# Mutating a nanobody against a HicA toxin

The target was a type II toxin-antitoxin system HicA family toxin from Bacteroidota.

Target sequence: MSPLDGKETLKNLCGKGFKEAPNKSKDHKWIEFWHDGKLTRCRTKFSHNNQEINDYLIREMSRQINLNKKEFVAFAKCTLSQPQYVAILKEKSLV

Starting nanobody, numbered sequentially along the chain: EVQLVESGGGLVQAGGSLRLSCAASGFLSQDRYNYWYRQAPGKEREWVAAINSGGSTYYADSVKGRFTISRDNSKNTVYLQMNSLKPEDTAVYYCNVDDWDDYGDYRDYWGQGTQVTVSS

Here is the predicted structure of the unmutated complex.
Amino acid sequence: MSPLDGKETLKNLCGKGFKEAPNKSKDHKWIEFWHDGKLTRCRTKFSHNNQEINDYLIREMSRQINLNKKEFVAFAKCTLSQPQYVAILKEKSLV
Amino acid sequence: EVQLVESGGGLVQAGGSLRLSCAASGFLSQDRYNYWYRQAPGKEREWVAAINSGGSTYYADSVKGRFTISRDNSKNTVYLQMNSLKPEDTAVYYCNVDDWDDYGDYRDYWGQGTQVTVSS
Repeated sequence: MSPLDGKETLKNLCGKGFKEAPNKSKDHKWIEFWHDGKLTRCRTKFSHNNQEINDYLIREMSRQINLNKKEFVAFAKCTLSQPQYVAILKEKSLV
Repeated sequence: EVQLVESGGGLVQAGGSLRLSCAASGFLSQDRYNYWYRQAPGKEREWVAAINSGGSTYYADSVKGRFTISRDNSKNTVYLQMNSLKPEDTAVYYCNVDDWDDYGDYRDYWGQGTQVTVSS
């Protein structure tokens, strides 16, 4: 699977309902999904310098935001929309 | 294995206060988040408050200014101070921890719940 650009993925997810957490850990930064003004448990982390997202990280990050790898890549590339993401979360009773 | 035990629930008059505690037994990583949820009879469970791994706090709009979440890492315990309670705050309150380890393994722990009843 082709790697994803870290900076673009961060930008795209934050454009679709994710927000950077106020505090950053020493090694990484968390982004958190918000829906209807409510914090969800869907969150993932990026390196502080937004390094390339390889296949291993795609697997981990997709699980963290409750997507499979194909859905995560589509979400990162904006071919899966925020309403479609919300629909997936509703089906899993996460929102 | 982590176990979460809530305490501090009870019956209180509207306008009163309660302090809930959630004690964790076992290891939690530095990436864990702590949450409080509540569920009233016949309603879906709803998020109330959270404290992130770095100690920043978040609140649902319905409780902002009335509830305060805090964490004492030395006691492995999270608290929910609930002030100015209203009958609509009546629910079973659950503490929750989600935790992602360095291997990408997800851990999702829930307490048994503690009843909060606010009489008018």

Every structure and binding outcome here was computed, and nothing was measured.

## CDR1 and the target's strands

Swapping in Tyr33Trp + Tyr103Phe left the nanobody a far weaker predicted binder. In the parent, CDR1's Tyr33 hydrogen-bonded to target Glu32 and packed against it and Arg43, while CDR3's Tyr103 only grazed the target. The variant had no reliable modelled pose, so the damage could not be traced to either mutation.

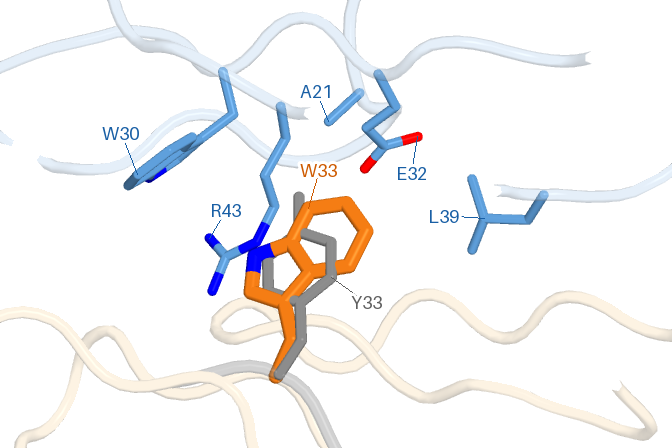
Tyr33Trp overlaid on the parent's pose near target Trp30, Glu32 and Arg43, with the old side chain gray, the new one orange and target residues blue. Only one of the repeated predictions is pictured each time, with dashes for its possible hydrogen bonds; the description keeps to bonds found in a majority of the models.

With Asp31Thr + Tyr35Met, predicted binding suffered badly. The binder's Asp31 had rested on target Trp30 and formed a salt bridge with Lys45, while Tyr35 lay against target Arg41. Threonine lacks the charge and methionine the ring, but without a credible pose, either loss could have been responsible.

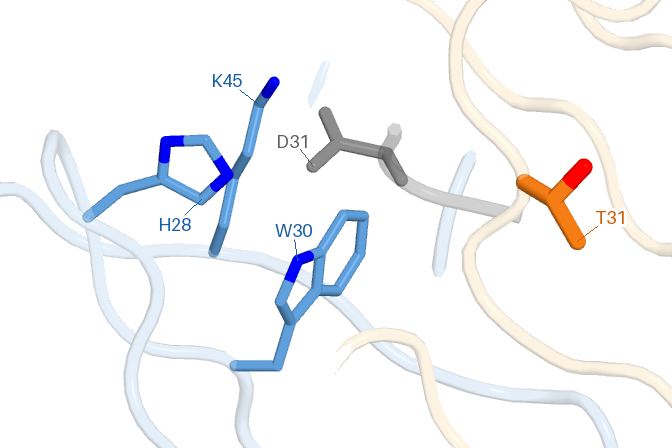
Asp31Thr overlaid on the parent's pose near target His28, Trp30 and Lys45.

## CDR2 and CDR3

The Ser56Phe + Asp98Asn variant bound more strongly than the parent in the prediction. In CDR2, Phe56 gave up serine's hydrogen bonds to target Asn23 and packed on Pro22 and Asn23. In CDR3, Asn98 replaced a salt bridge to target Arg43 with a hydrogen bond and kept the backbone bond.

The binder's Tyr35 also gained contacts with target Leu39 and Thr40. Better packing may have outweighed the lost polar interactions, though neither mutation was tested alone. Both were carried forward.

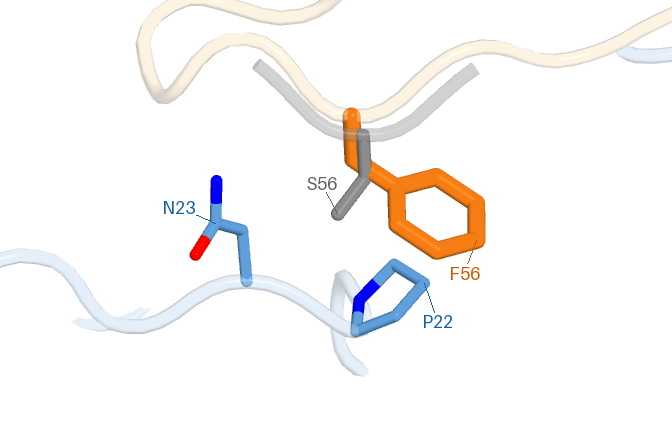
Ser56Phe beside target Pro22 and Asn23.

Trp100Ile likely favored complex formation, according to the model. At this CDR3 position, isoleucine packed against the same target residues as tryptophan: Trp30, Arg43 and Gln64. The contacts did not explain the gain, though a compact hydrophobic side chain may have fitted more easily. This variant became the parent.

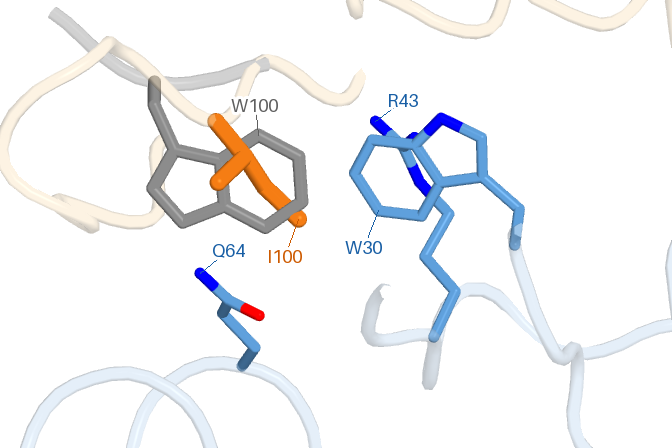
Trp100Ile among target Trp30, Arg43 and Gln64.

## Along CDR1

Following Tyr35Phe, the modelled complex was about equally stable. Phenylalanine lost the hydrogen bond to the backbone of target Thr40 but still packed on Leu39, Thr40 and Arg41, suggesting that the ring mattered more than the hydroxyl. The parent kept its tyrosine.

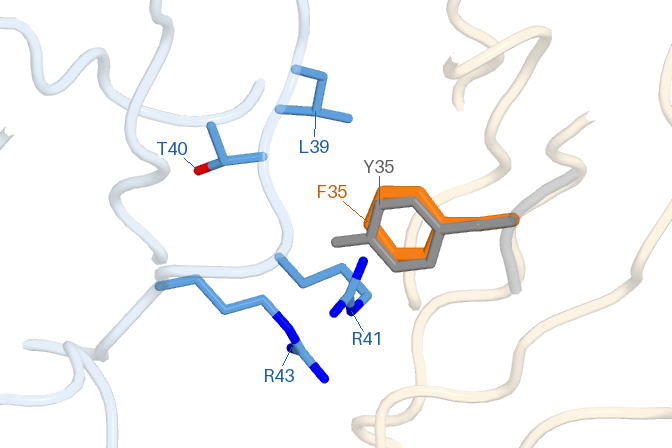
Tyr35Phe with target Leu39, Thr40, Arg41 and Arg43.

Introducing Asp31Tyr + Tyr106Leu made for a much weaker predicted binder, with no trustworthy pose. CDR3's Tyr106 had only brushed the target, whereas Asp31 had paired with target Lys45. Losing that charge was a plausible cause, though the paired mutations left it unproven.

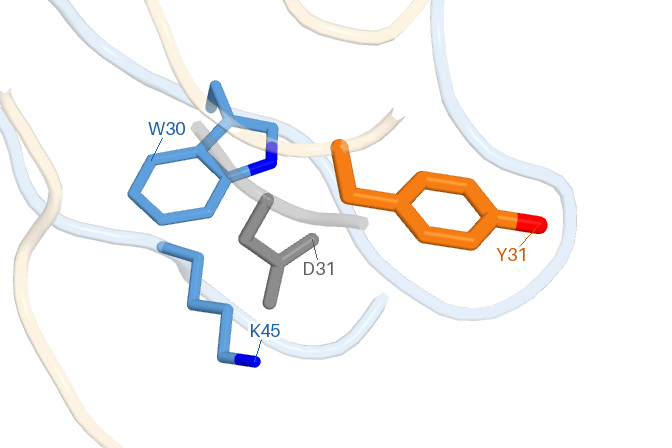
Asp31Tyr overlaid on the parent's pose near target Trp30 and Lys45.

As for Arg32Trp, predicted binding suffered. Both the old and new side chains made only glancing contact with target Arg43, so the interface offered no clear explanation. An effect on CDR1's own shape was one possibility.

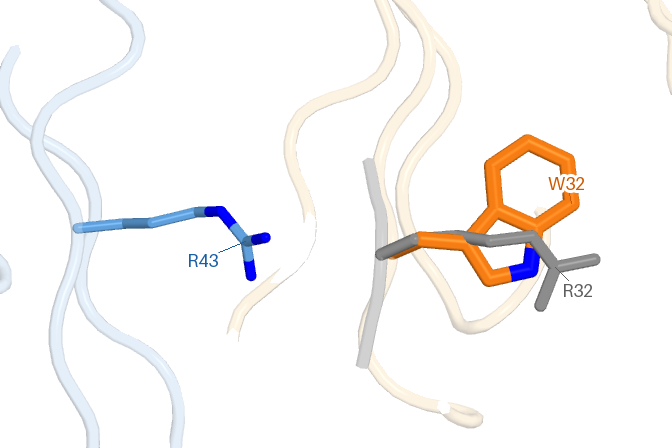
Arg32Trp near target Arg43.

The Tyr33Ala + Tyr35His variant bound far more weakly than the parent in the model. Neither new residue held a steady contact, the pose shifted, and framework residues Tyr37 and Trp47 lost their packing on target Arg41 and Trp34, respectively. Together, the two tyrosines appeared to help seat the nanobody.

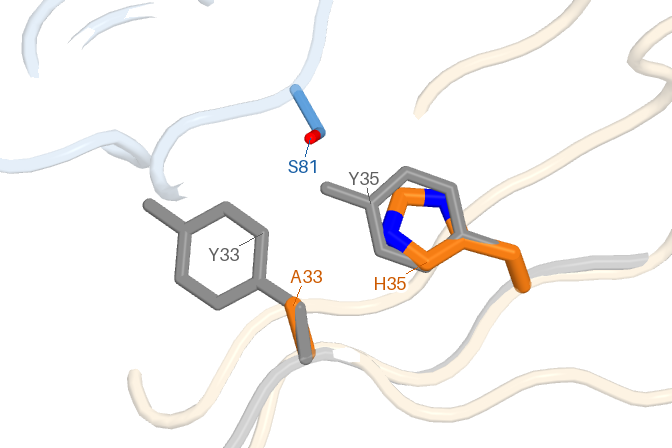
Tyr35His and Tyr33Ala near target Ser81, with the parent laid onto the variant's pose.

## The target's helix and strands

Gly104Asn + Tyr106Asn likely left complex formation unaffected in the prediction. Both CDR3 positions had been marginal, but Asn104 now hydrogen-bonded to Glu60 and Gln64 on the target's helix, and Asn106 to the backbone of Gln64. Meanwhile, the binder's Asn52 lost its bond to target Asn23. That loss, or the cost of stripping water from polar groups, may have cancelled any benefit, and the parent stayed.

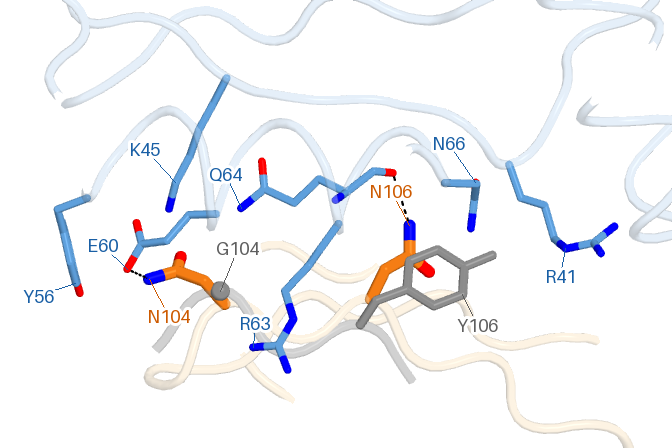
Gly104Asn and Tyr106Asn near target Glu60, Arg63, Gln64 and Asn66.

After Tyr33Trp alone, the computed complex was less stable. Tryptophan extended the packing to target Ala21 and Trp30 but lost the hydrogen bond to Glu32, and CDR2's Asn52 and Gly54 let go of target Asn23. The larger ring apparently could not make up for tyrosine's well-placed hydroxyl.

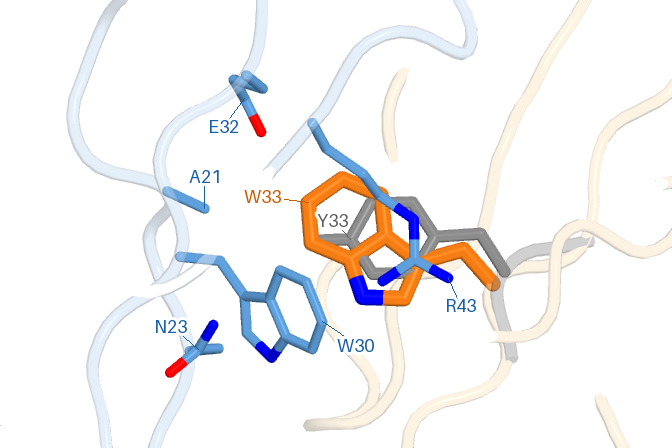
Tyr33Trp among target Ala21, Asn23, Trp30, Glu32 and Arg43.

Swapping in Asp31Gly + Ile100Asn weakened predicted binding. Gly31 kept the backbone hydrogen bond to target Arg43 but lost the Lys45 salt bridge and Trp30 packing. Asn100 gained a hydrogen bond to target Gln64 and stopped packing on Arg43. Either the missing charge or the more polar residue at 100 could have accounted for the decline.

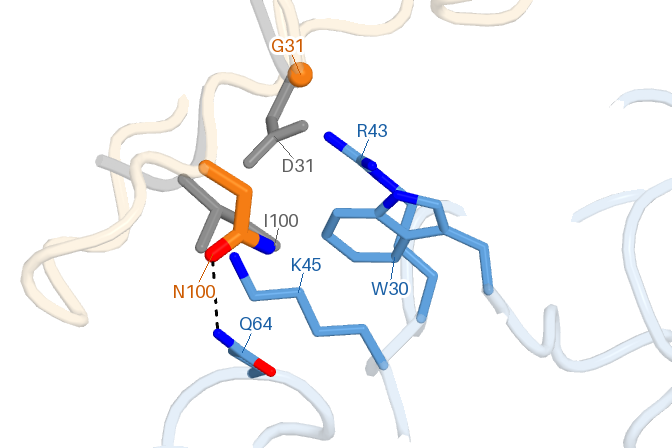
Ile100Asn and Asp31Gly with target Trp30, Arg43, Lys45 and Gln64.

With Tyr33Lys + Asp102Leu, predicted binding fell sharply, and no dependable pose emerged. CDR3's Asp102 had made no lasting contact, which made position 33 the likelier cause. Lysine might in principle pair with target Glu32, but it would remove the ring and bring positive charge near Arg43.

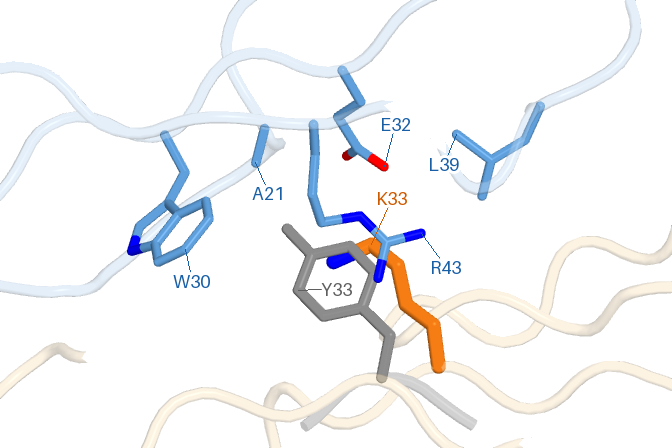
Tyr33Lys with target Trp30, Glu32, Leu39 and Arg43.

## Around target Arg41 and the edge of CDR3

Predicted binding of the Asn98Arg + Gly104Ser variant was far weaker than the parent's. Arg98 hydrogen-bonded to target Asn66 and the backbone of Arg41, but lost asparagine's side-chain bond to Arg43 and placed its positive charge close to Arg41. Ser104 made no steady contact. Repulsion between the arginines was a plausible explanation.

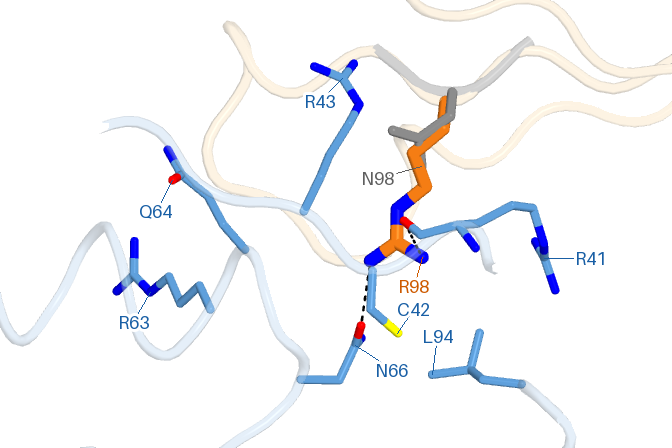
Asn98Arg near target Arg41, Arg43, Gln64 and Asn66.

Asn96Tyr likely disfavored formation of the modelled complex. This CDR3 residue went from skimming target Arg41 to packing on it, but the binder's Tyr37 lost its hydrogen bond to that arginine and Asp108 lost its packing there. The new ring seemed to disturb an already well-surrounded side chain.

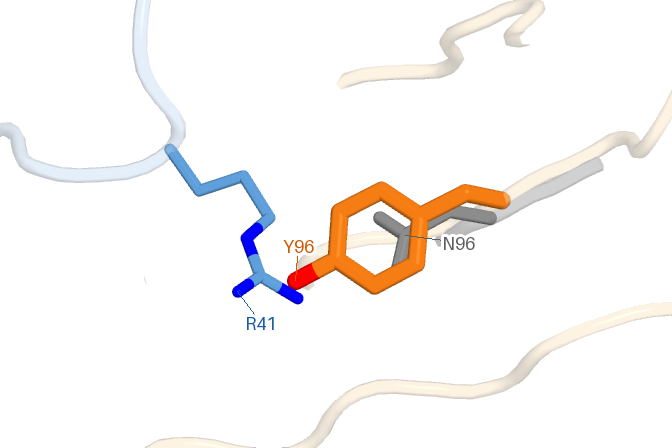
Asn96Tyr beside target Arg41.

Following Gly104Ser alone, the complex was about as stable in the prediction, and the parent was retained. Serine only brushed target Arg63, much as glycine had skirted the helix. This pointed to Asn98Arg as the main problem in the earlier pair.

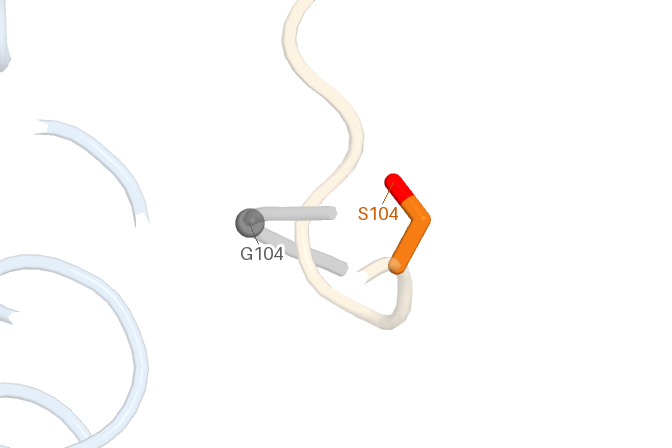
Gly104Ser, with the parent laid onto the variant's pose and no target residue close enough to draw.

Introducing Arg32Trp + Tyr106Asp left a far weaker predicted binder. Trp32 again only grazed target Arg43, and Asp106 found no steady partner. Elsewhere, the binder's Asp31 lost its salt bridge to target Lys45, and Tyr33 and Tyr35 lost packing on target Glu32 and Thr40, respectively. Arg32Trp alone had cost less, suggesting that Asp106 added to the damage, perhaps indirectly.

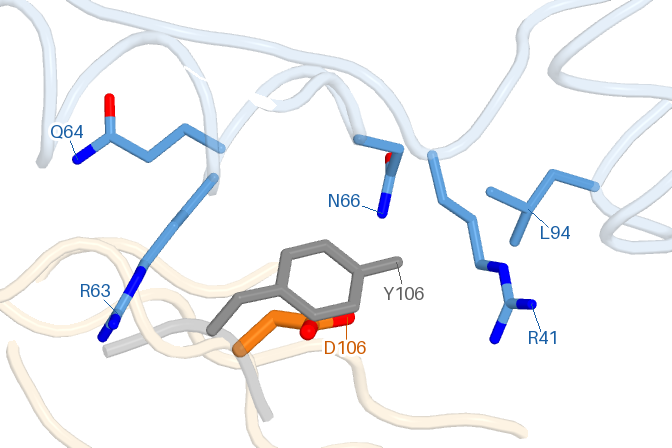
Tyr106Asp near target Arg41, Arg63, Gln64 and Asn66.

In the case of Tyr35Arg, predicted binding suffered heavily. Arginine kept the hydrogen bond to target Thr40's backbone, but stopped packing on Leu39 and Thr40 and brought a like charge close to Arg43. Since phenylalanine had been tolerated without that bond, this position appeared to need an uncharged ring.

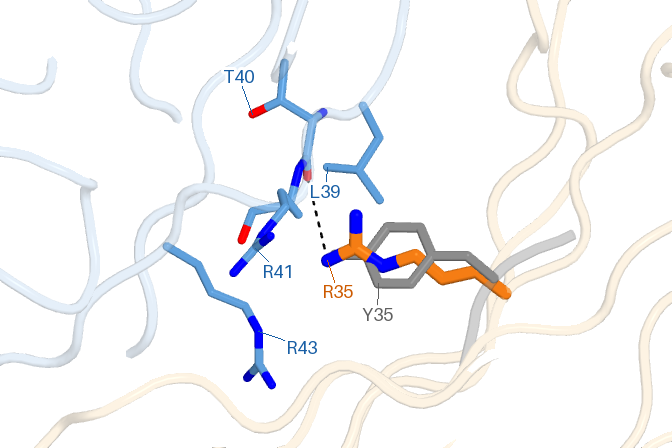
Tyr35Arg with target Leu39, Thr40, Arg41 and Arg43.

The Tyr103Asp variant was predicted to bind on par with the parent and was not kept. Tyrosine had just grazed target Glu60, and aspartate only brushed target Tyr56 and Glu60. The position probably lay too far out for its chemistry to matter much.

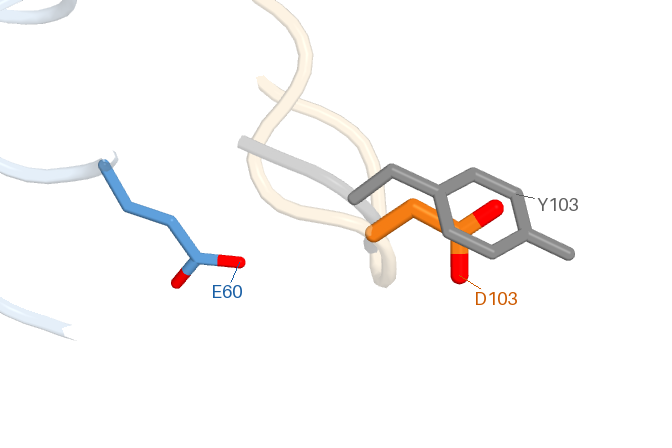
Tyr103Asp near target Glu60.

## The whole interface

The best design carried Ser56Phe + Asp98Asn + Trp100Ile. It was predicted to bind far better than the starting nanobody, with a confidently modelled interface.

Final sequence: EVQLVESGGGLVQAGGSLRLSCAASGFLSQDRYNYWYRQAPGKEREWVAAINSGGFTYYADSVKGRFTISRDNSKNTVYLQMNSLKPEDTAVYYCNVNDIDDYGDYRDYWGQGTQVTVSS

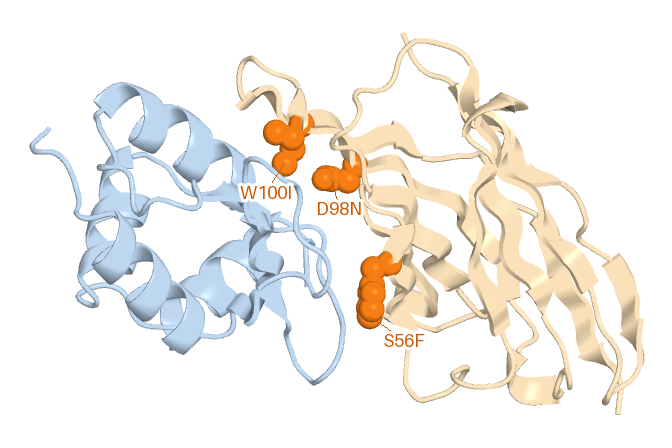
The final complex, with the target pale blue, the binder pale orange and the side chains that differ from the start as orange spheres.

The predictions favored aromatic rings in CDR1: tyrosine at 33, hydrogen-bonding to target Glu32, and tyrosine or phenylalanine at 35, lying over target Leu39, Thr40 and Arg41. Asp31 paired with target Lys45, and every variant replacing it fared worse, although each carried a second mutation.

In CDR3, the models preferred a compact hydrophobic residue at 100, against target Trp30, Arg43 and Gln64. They also favored Phe56, on target Pro22, together with Asn98, bonded to target Arg43. Further support came from binder positions that were never varied: Trp47 and Tyr58 packed on target Trp34 and Leu39, Asn52 and Gly54 bonded to target Asn23, and Tyr37, Asp108 and Trp110 surrounded target Arg41.

The predictions argued against positive charge at binder positions 35 and 98, close to the target's arginines, and against tryptophan at 32 or 33 and tyrosine at 96. Positions 103 and 104 tolerated the changes tried singly, but extra hydrogen bonds to the target's helix brought no predicted gain.